# Substitutions in a minibinder against a KstR2 C-terminal domain-containing protein

The target was the HTH-type transcriptional repressor KstR2 C-terminal domain-containing protein from Woeseiaceae.

Target sequence: MSRARNEGQSGMDAVLRYLRYHIDIMVGERGPIAIMSEIPSLKPAHRDEVLELSRQHSARFEAMLKCGIEDGSIAPCDVRMTGNAIMGSINWIPKWYHGDPEMAQAIARNFPEILTRGLLPRKT

Starting binder sequence: SKAEIALRIYELISAITETLVIIDFLEIKKKKGNSKEVEEAIKYNKKILDMLDKMYYSAIEEYKNYSDDDN

Computed backbone of the complex, before any changes:
């Protein structure tokens, strides 16, 4: 295993940073919850260009998961199913979270670990 | 449609998030051994981030100003 690749740049590190930044934006002062008067449905549009953009973003998160599986920082898993579960949980936050600043910090601090706990490598 | 604007907002969040992760890893690489290539890559990604932030604000305003005809 590459010692240089494990110095805070593992696939798991990328996933954790991604989730934290994504959640910080979602629940922060510039996020949709704080700015929008109503939270939109996250159903994909039927237009080809919007569907393709959604696919490209899903593929990038799946690539981070694959990188972590390859470098041993993430346990082997179905990356499409795992990505859907993790991103679905994040996209559901606006349904139940309504803007309490202390809760926002708790979500940003705790959700990345909660969502990745099942991805930790297993020792045999 | 309002749904299209909302999807674009969530995709901009993803793009901003990815750019932030890239910058983080470039800053780590710089700390271990700076080069002109690394400095230029950081500068480029910060410029991209600024552009994405402006697009995000624009999309939010478009969403807020969208009419209620979708009822």
């Amino acid at each position: 295993m590459s010692r240089a690749r494990n110095e805070g740049q593992s696939g798991m590190d990328a996933v954790l940073r991604y989730l934290r930044y994504h959640i910080d934006i979602m629940v922060g002062e510039r996020g949709p919850i704080a700015i929008m008067s109503e939270i939109p449905s996250l159903k994909p549009a039927h237009r080809d260009e919007v569907l393709e953009l959604s696919r490209q973003h899903s593929a990038r998160f799946e690539a981070m998961l694959k990188c972590g599986i390859e470098d041993g920082s993430i346990a082997p898993c179905d990356v499409r199913m795992t990505g859907n579960a993790i991103m679905g949980s994040i996209n559901w936050i606006p349904k139940w979270y309504h803007g309490d600043p202390e809760m926002a910090q708790a979500i940003a601090r705790n959700f990345p670990e909660i969502l990745t706990r099942g991805l930790l490598p297993r020792k045999t | 449609s309002k749904a299209e604007i909302a999807l674009r907002i969530y995709e901009l969040i993803s793009a901003i998030t990815e750019t932030l992760v890239i910058i983080d890893f470039l800053e780590i690489k710089k700390k271990k051994g700076n080069s002109k290539e690394v400095e230029e890559a950081i500068k480029y990604n910060k410029k991209i981030l600024d552009m994405l932030d402006k697009m995000y604000y624009s999309a939010i305003e478009e969403y807020k100003n969208y009419s209620d005809d979708d009822n």

All structures and binding effects described here were predicted by computation, and none was measured experimentally.

## Variant 1

Glu11→Arg/Thr17→Ser/Phe25→Glu was predicted to weaken binding greatly, leaving the starting binder as the incumbent. In a shifted pose, binder Arg11 formed a salt bridge with target Glu49, but Ser17 packed only against target Tyr18. Binder Glu25 lost the phenylalanine's contacts with target Gln9, Asp13, Ala14 and Arg17. These losses probably outweighed the new charge pair.

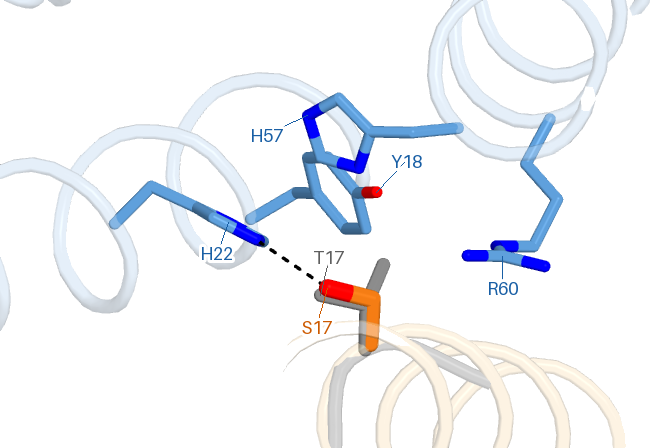
Thr17→Ser near target Tyr18 and His22, with the old binder laid onto the new pose (old side chain gray, new orange, target residues blue). Here and below, any dashes link polar atoms that lie close in one sampled model; a bond that most other predictions lack is treated as absent in the text.

## Variant 2

With Phe25→Ala/Ile60→Phe/Tyr63→Phe, computed binding went down sharply, and no reliable pose emerged. Alanine removed the binder ring that had covered target Ala14 and Arg17, while Phe63 lacked the hydroxyl that presumably bonded to the backbone of target Glu38. Either loss could have contributed.

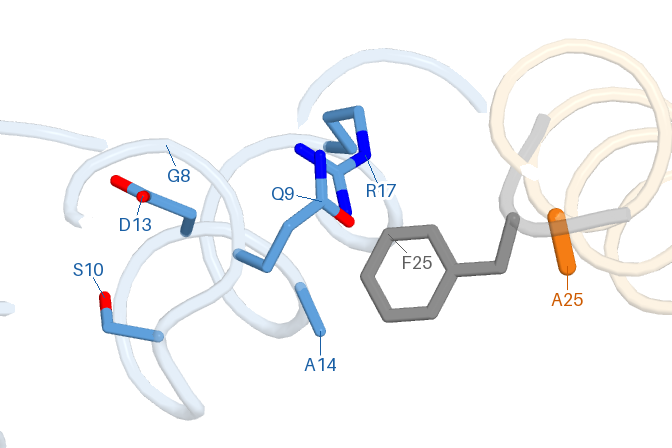
Phe25→Ala near target Gln9, Asp13, Ala14 and Arg17.

## Variant 3

Ala3→Leu/Tyr10→Met was predicted to strengthen binding, and this variant became the incumbent. Binder Leu3 reached target Leu42 and Val50, where alanine had made no lasting contact. Met10, like the tyrosine before it, only grazed the target, and binder Glu11 gained a salt bridge with target Arg60. The added hydrophobic packing was a plausible cause, although neither substitution was tested alone.

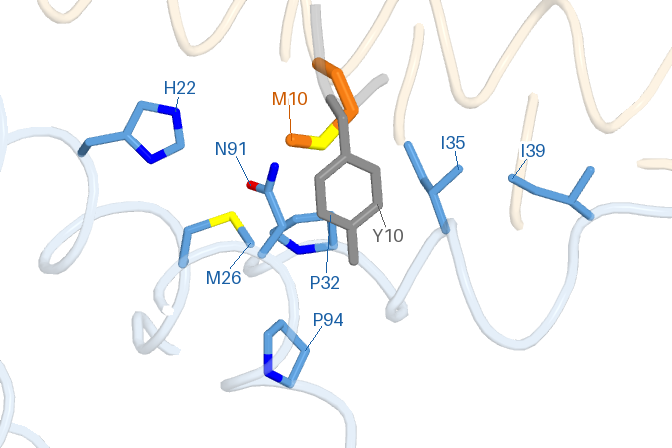
Tyr10→Met near target Met26, Ile39, Asn91 and Pro94.

## Variant 4

Predicted binding was reduced by Thr17→Ser/Phe25→Glu. Binder Ser17 kept the threonine's packing partners and added a hydrogen bond to the backbone of target His22, but Glu25 only brushed target Gln9 and Ala14. Replacing an aromatic ring with a carboxylate near target Asp13 seemed the likelier liability.

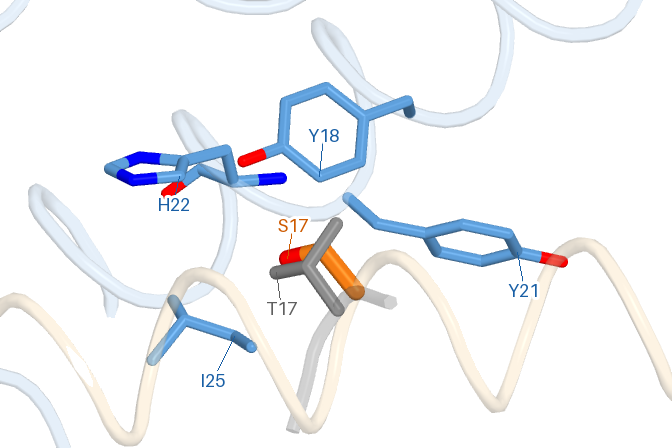
Thr17→Ser among target Tyr18, Tyr21, His22 and Ile25.

## Variant 5

The Glu11→Lys/Leu20→Pro variant was predicted to bind far worse. Charge reversal at binder position 11 traded the salt bridge with target Arg60 for packing against target Leu53. Binder Pro20 still touched target Tyr21, but proline lacks a backbone amide hydrogen and may have destabilized the first helix.

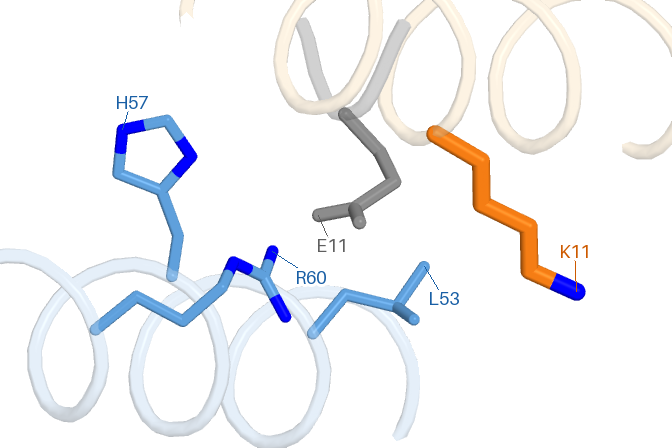
Glu11→Lys near target Leu53, His57 and Arg60.

## Variant 6

Leu3→Phe/Asp24→Asn/Phe25→His greatly reduced predicted binding and left the binder's placement uncertain. Neutral asparagine could not reproduce the salt bridge between binder Asp24 and target Arg17, and histidine offered a more polar ring than binder Phe25. The cost of each substitution could not be separated.

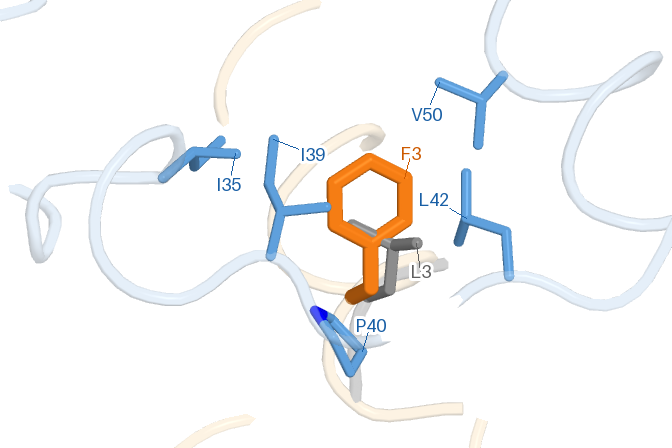
Leu3→Phe near target Ile39, Leu42 and Val50, with the variant laid onto the earlier design's pose.

## Variant 7

Computed binding fell steeply with Leu3→Pro/Tyr56→Asn/Ile60→Ala, and the complex could not be modelled with confidence. In the incumbent, Leu3 had rested against target Leu42 and Val50, and Tyr56 had hydrogen-bonded to the backbone of target Arg30. The shorter replacements may have been unable to reach these partners.

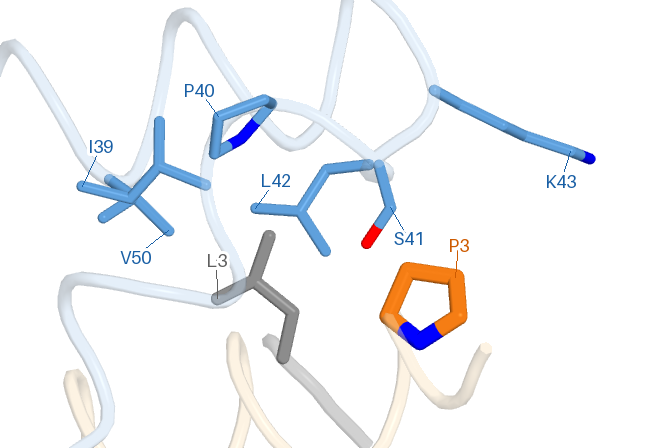
Leu3→Pro near target Ile39, Leu42 and Val50.

## Variant 8

Glu11→Arg/Phe25→Glu was predicted to weaken binding severely and yielded no dependable pose. The variant put a positive charge where binder Glu11 had paired with target Arg60 and again removed the Phe25 ring. Its larger decline than variant 4, which shared binder Glu25, suggested an added cost from the charge reversal.

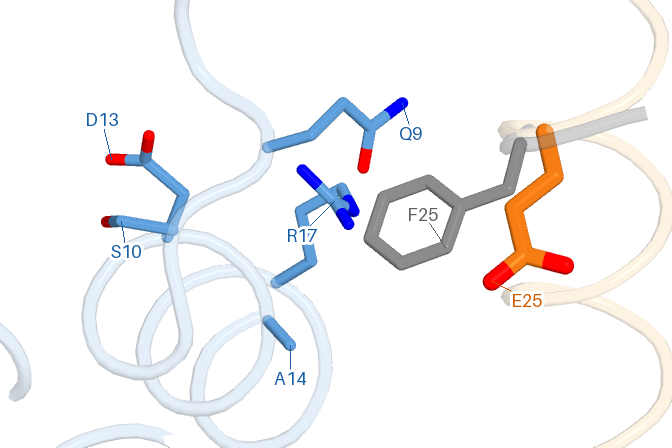
Phe25→Glu near target Gln9, Asp13, Ala14 and Arg17.

## Variant 9

For Asp24→Ser/Phe25→Glu/Lys31→Glu, predicted binding was much reduced. Binder Ser24 hydrogen-bonded to target Arg17 but gave up the aspartate's salt bridge and its hydrogen bond to target Tyr21. Binder Glu25 made only glancing contact, and position 31 had no stable partner before or after, pointing to positions 24 and 25 as the likely causes.

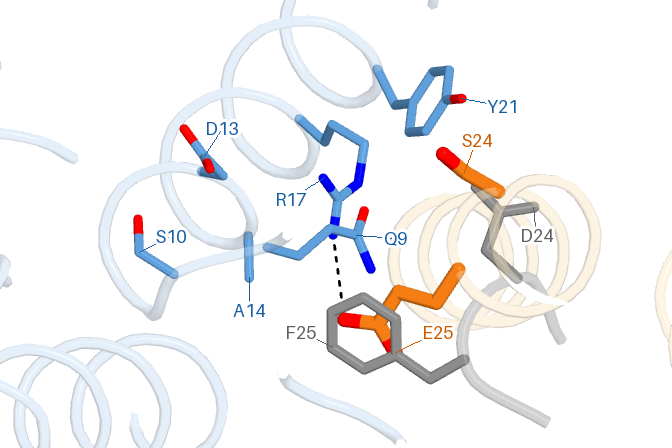
Asp24→Ser/Phe25→Glu near target Ala14, Arg17 and Tyr21.

## Variant 10

The binder carrying Met10→Trp/Ser14→Glu/Phe25→Thr was predicted to bind much worse. Its Trp10 packed against target Met36, Ser54 and His57, and its Glu14 hydrogen-bonded to target Tyr18 and His22, but its Thr25 scarcely reached target Arg17. The central gains apparently failed to offset the missing ring, or carried a cost of their own, such as burying a charge.

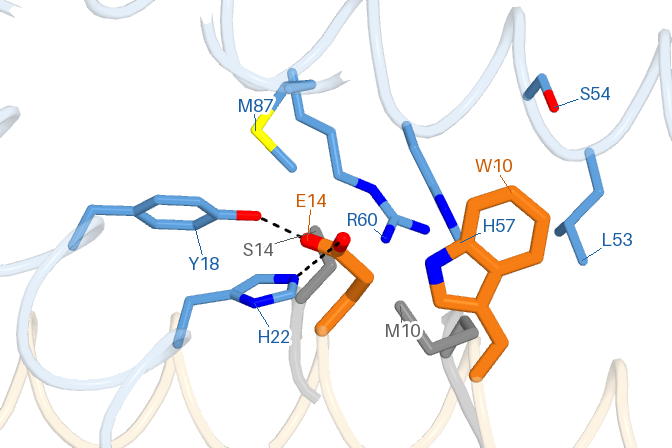
Met10→Trp/Ser14→Glu near target Tyr18, His22, Ser54 and His57.

## Variant 11

Leu7→Met/Phe25→Leu/Tyr57→Gln sent computed binding far down. Binder Met7 lost the leucine's contact with target Val50, whereas Gln57 preserved the interactions with target Arg30. Binder Leu25 only skimmed target Arg17, suggesting that hydrophobicity alone could not replace the reach and flat face of phenylalanine.

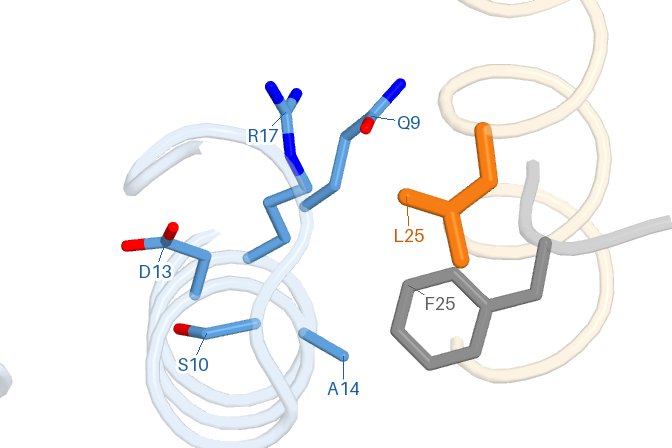
Phe25→Leu near target Gln9, Asp13, Ala14 and Arg17.

## Variant 12

Ser14→Lys/Glu18→Ala/Leu20→Phe was predicted to weaken binding greatly, with no well-defined pose. Alanine removed the binder carboxylate that had joined position 18 to target Arg60. Lysine may also have been too long and too charged for the site where binder Ser14 had hydrogen-bonded to target Tyr18.

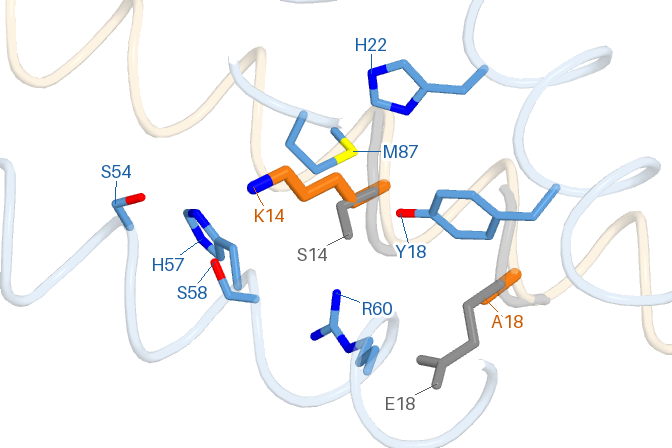
Ser14→Lys/Glu18→Ala near target Tyr18, His22, His57 and Arg60.

## Variant 13

With Met10→Gln/Thr17→Ala/Tyr57→Phe, predicted binding was improved, and all three substitutions were carried forward. Binder Gln10 packed against target His57 and hydrogen-bonded to target Asn91, both of which methionine had hardly touched. Binder Ala17 kept the packing against target Tyr18, Tyr21 and His22, while Phe57 lost contact with target Arg30. An amide suited to polar neighbours offered the clearest explanation, though its contribution was not isolated.

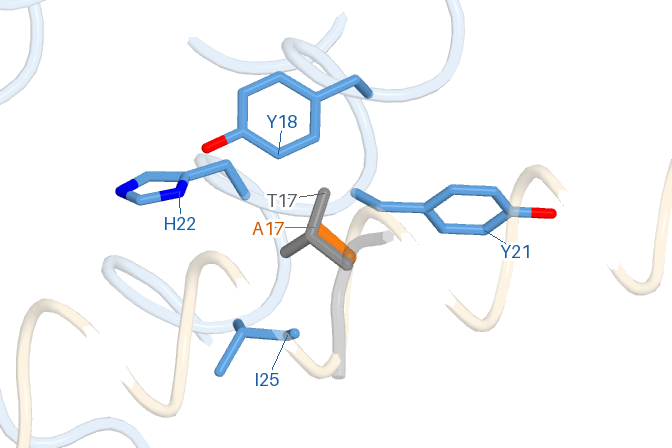
Thr17→Ala among target Tyr18, Tyr21, His22 and Ile25.

## Variant 14

The Leu7→Ile/Asp24→Ile variant was predicted to bind far worse than the new incumbent and could not be placed reliably. Binder Ile24 could supply neither the salt bridge to target Arg17 nor the hydrogen bond to target Tyr21. Altered branching at binder position 7 may also have disturbed packing against target Ile39, Val50 and Leu53.

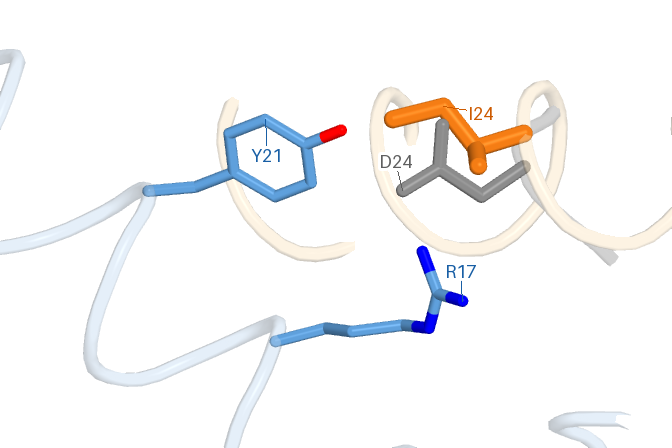
Asp24→Ile near target Arg17 and Tyr21, with the variant laid onto the earlier design's pose.

## Variant 15

Phe57→Trp/Tyr63→Trp left predicted binding essentially unchanged, and the incumbent was retained. On the binder's second helix, Trp57 gained packing against target Arg30. Binder Trp63 stayed against target Ile35 and Leu42 but exchanged the hydrogen bond to target Glu38 for packing. Larger rings appeared to be tolerated without net benefit.

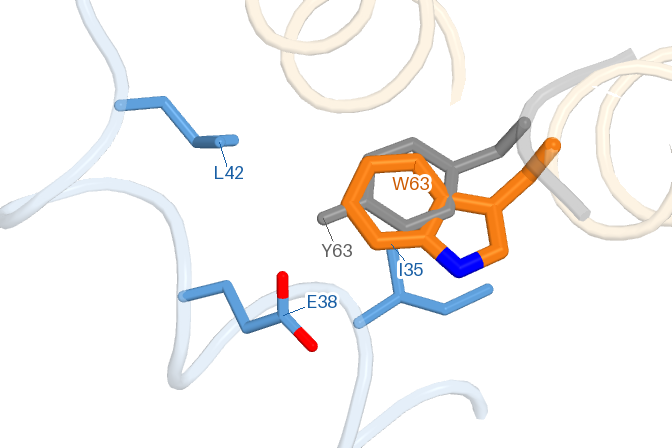
Tyr63→Trp near target Ile35, Glu38 and Leu42.

## Variant 16

After Gln10→Ser/Lys32→Asn/Tyr63→Asn, computed binding dropped sharply and the pose moved. Binder Ser10 no longer engaged target His57 or Asn91, and binder Asn63 lost target Ile35, Glu38 and Leu42. Both side chains were probably too short, while binder position 32 remained peripheral.

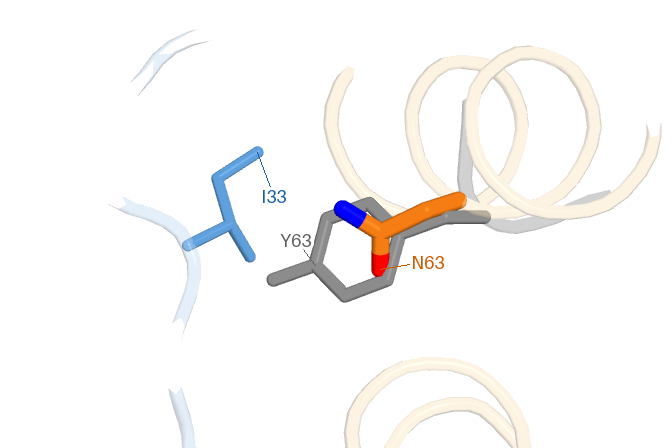
Tyr63→Asn with target Ile33, the old binder laid onto the new pose.

## Variant 17

Glu4→Leu/Tyr63→Arg strongly reduced predicted binding. Binder Leu4 lost the glutamate's hydrogen bonds to the backbone of target Ala45 and His46, and binder Arg63 lay against target Met36 instead of Ile35, Glu38 and Leu42. The loss of either the loop contacts or the aromatic packing could have explained the decline.

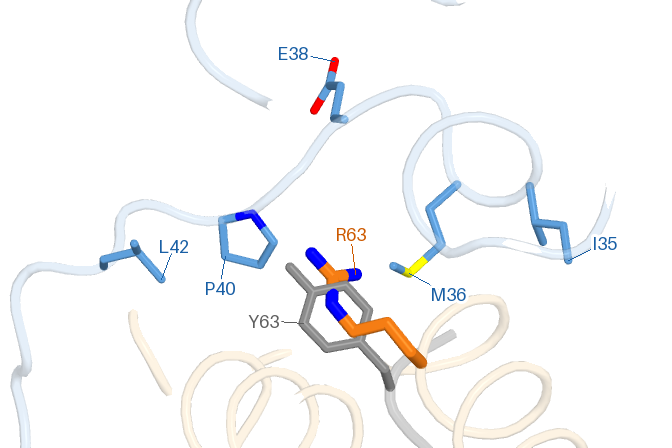
Tyr63→Arg near target Ile35, Met36, Glu38 and Leu42.

## Final design and target preferences

Variant 13 was the best design. It differed from the start by Ala3→Leu/Tyr10→Gln/Thr17→Ala/Tyr57→Phe and was predicted to bind far better, with a confidently modelled interface.

Final binder sequence: SKLEIALRIQELISAIAETLVIIDFLEIKKKKGNSKEVEEAIKYNKKILDMLDKMYFSAIEEYKNYSDDDN

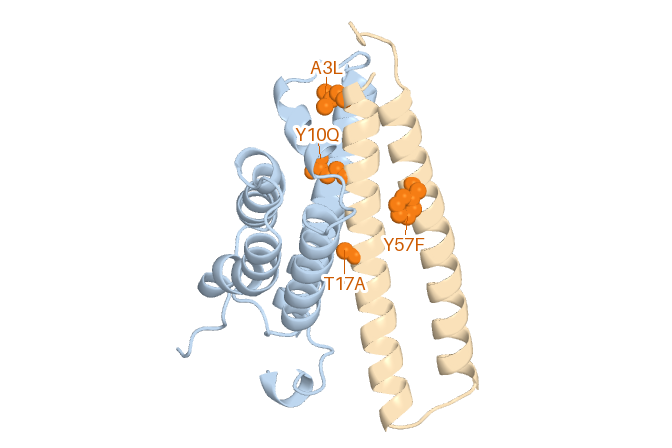
The final complex, with the target pale blue, the binder pale orange and side chains differing from the start as orange spheres.

The predictions favored an interface carried mainly by the binder's first helix, although substitutions always came in groups and individual preferences remained inferences. Near the start of that helix, they favored Leu3 and Leu7 against the hydrophobic surface around target Val50, with Glu4 bonding to the adjacent target loop. In the middle, they favored binder Gln10 reaching target His57 and Asn91, small residues at binder positions 14 and 17 beside target Tyr18 and His22, and acidic binder Glu11 and Glu18 facing target Arg60. Farther along, the preferred binder had Asp24 pairing with target Arg17 and Tyr21, and Phe25 lying across target Asp13, Ala14 and Arg17. On the second helix, tyrosine or tryptophan at position 63 suited target Ile35 and Leu42, whereas contact with target Arg30 appeared dispensable.

The predictions disfavored binders that neutralized or reversed those acidic residues, placed proline in the first helix, put a larger charged residue at position 14 or removed the ring at position 63. Every variant that replaced binder Phe25 was predicted to bind worse.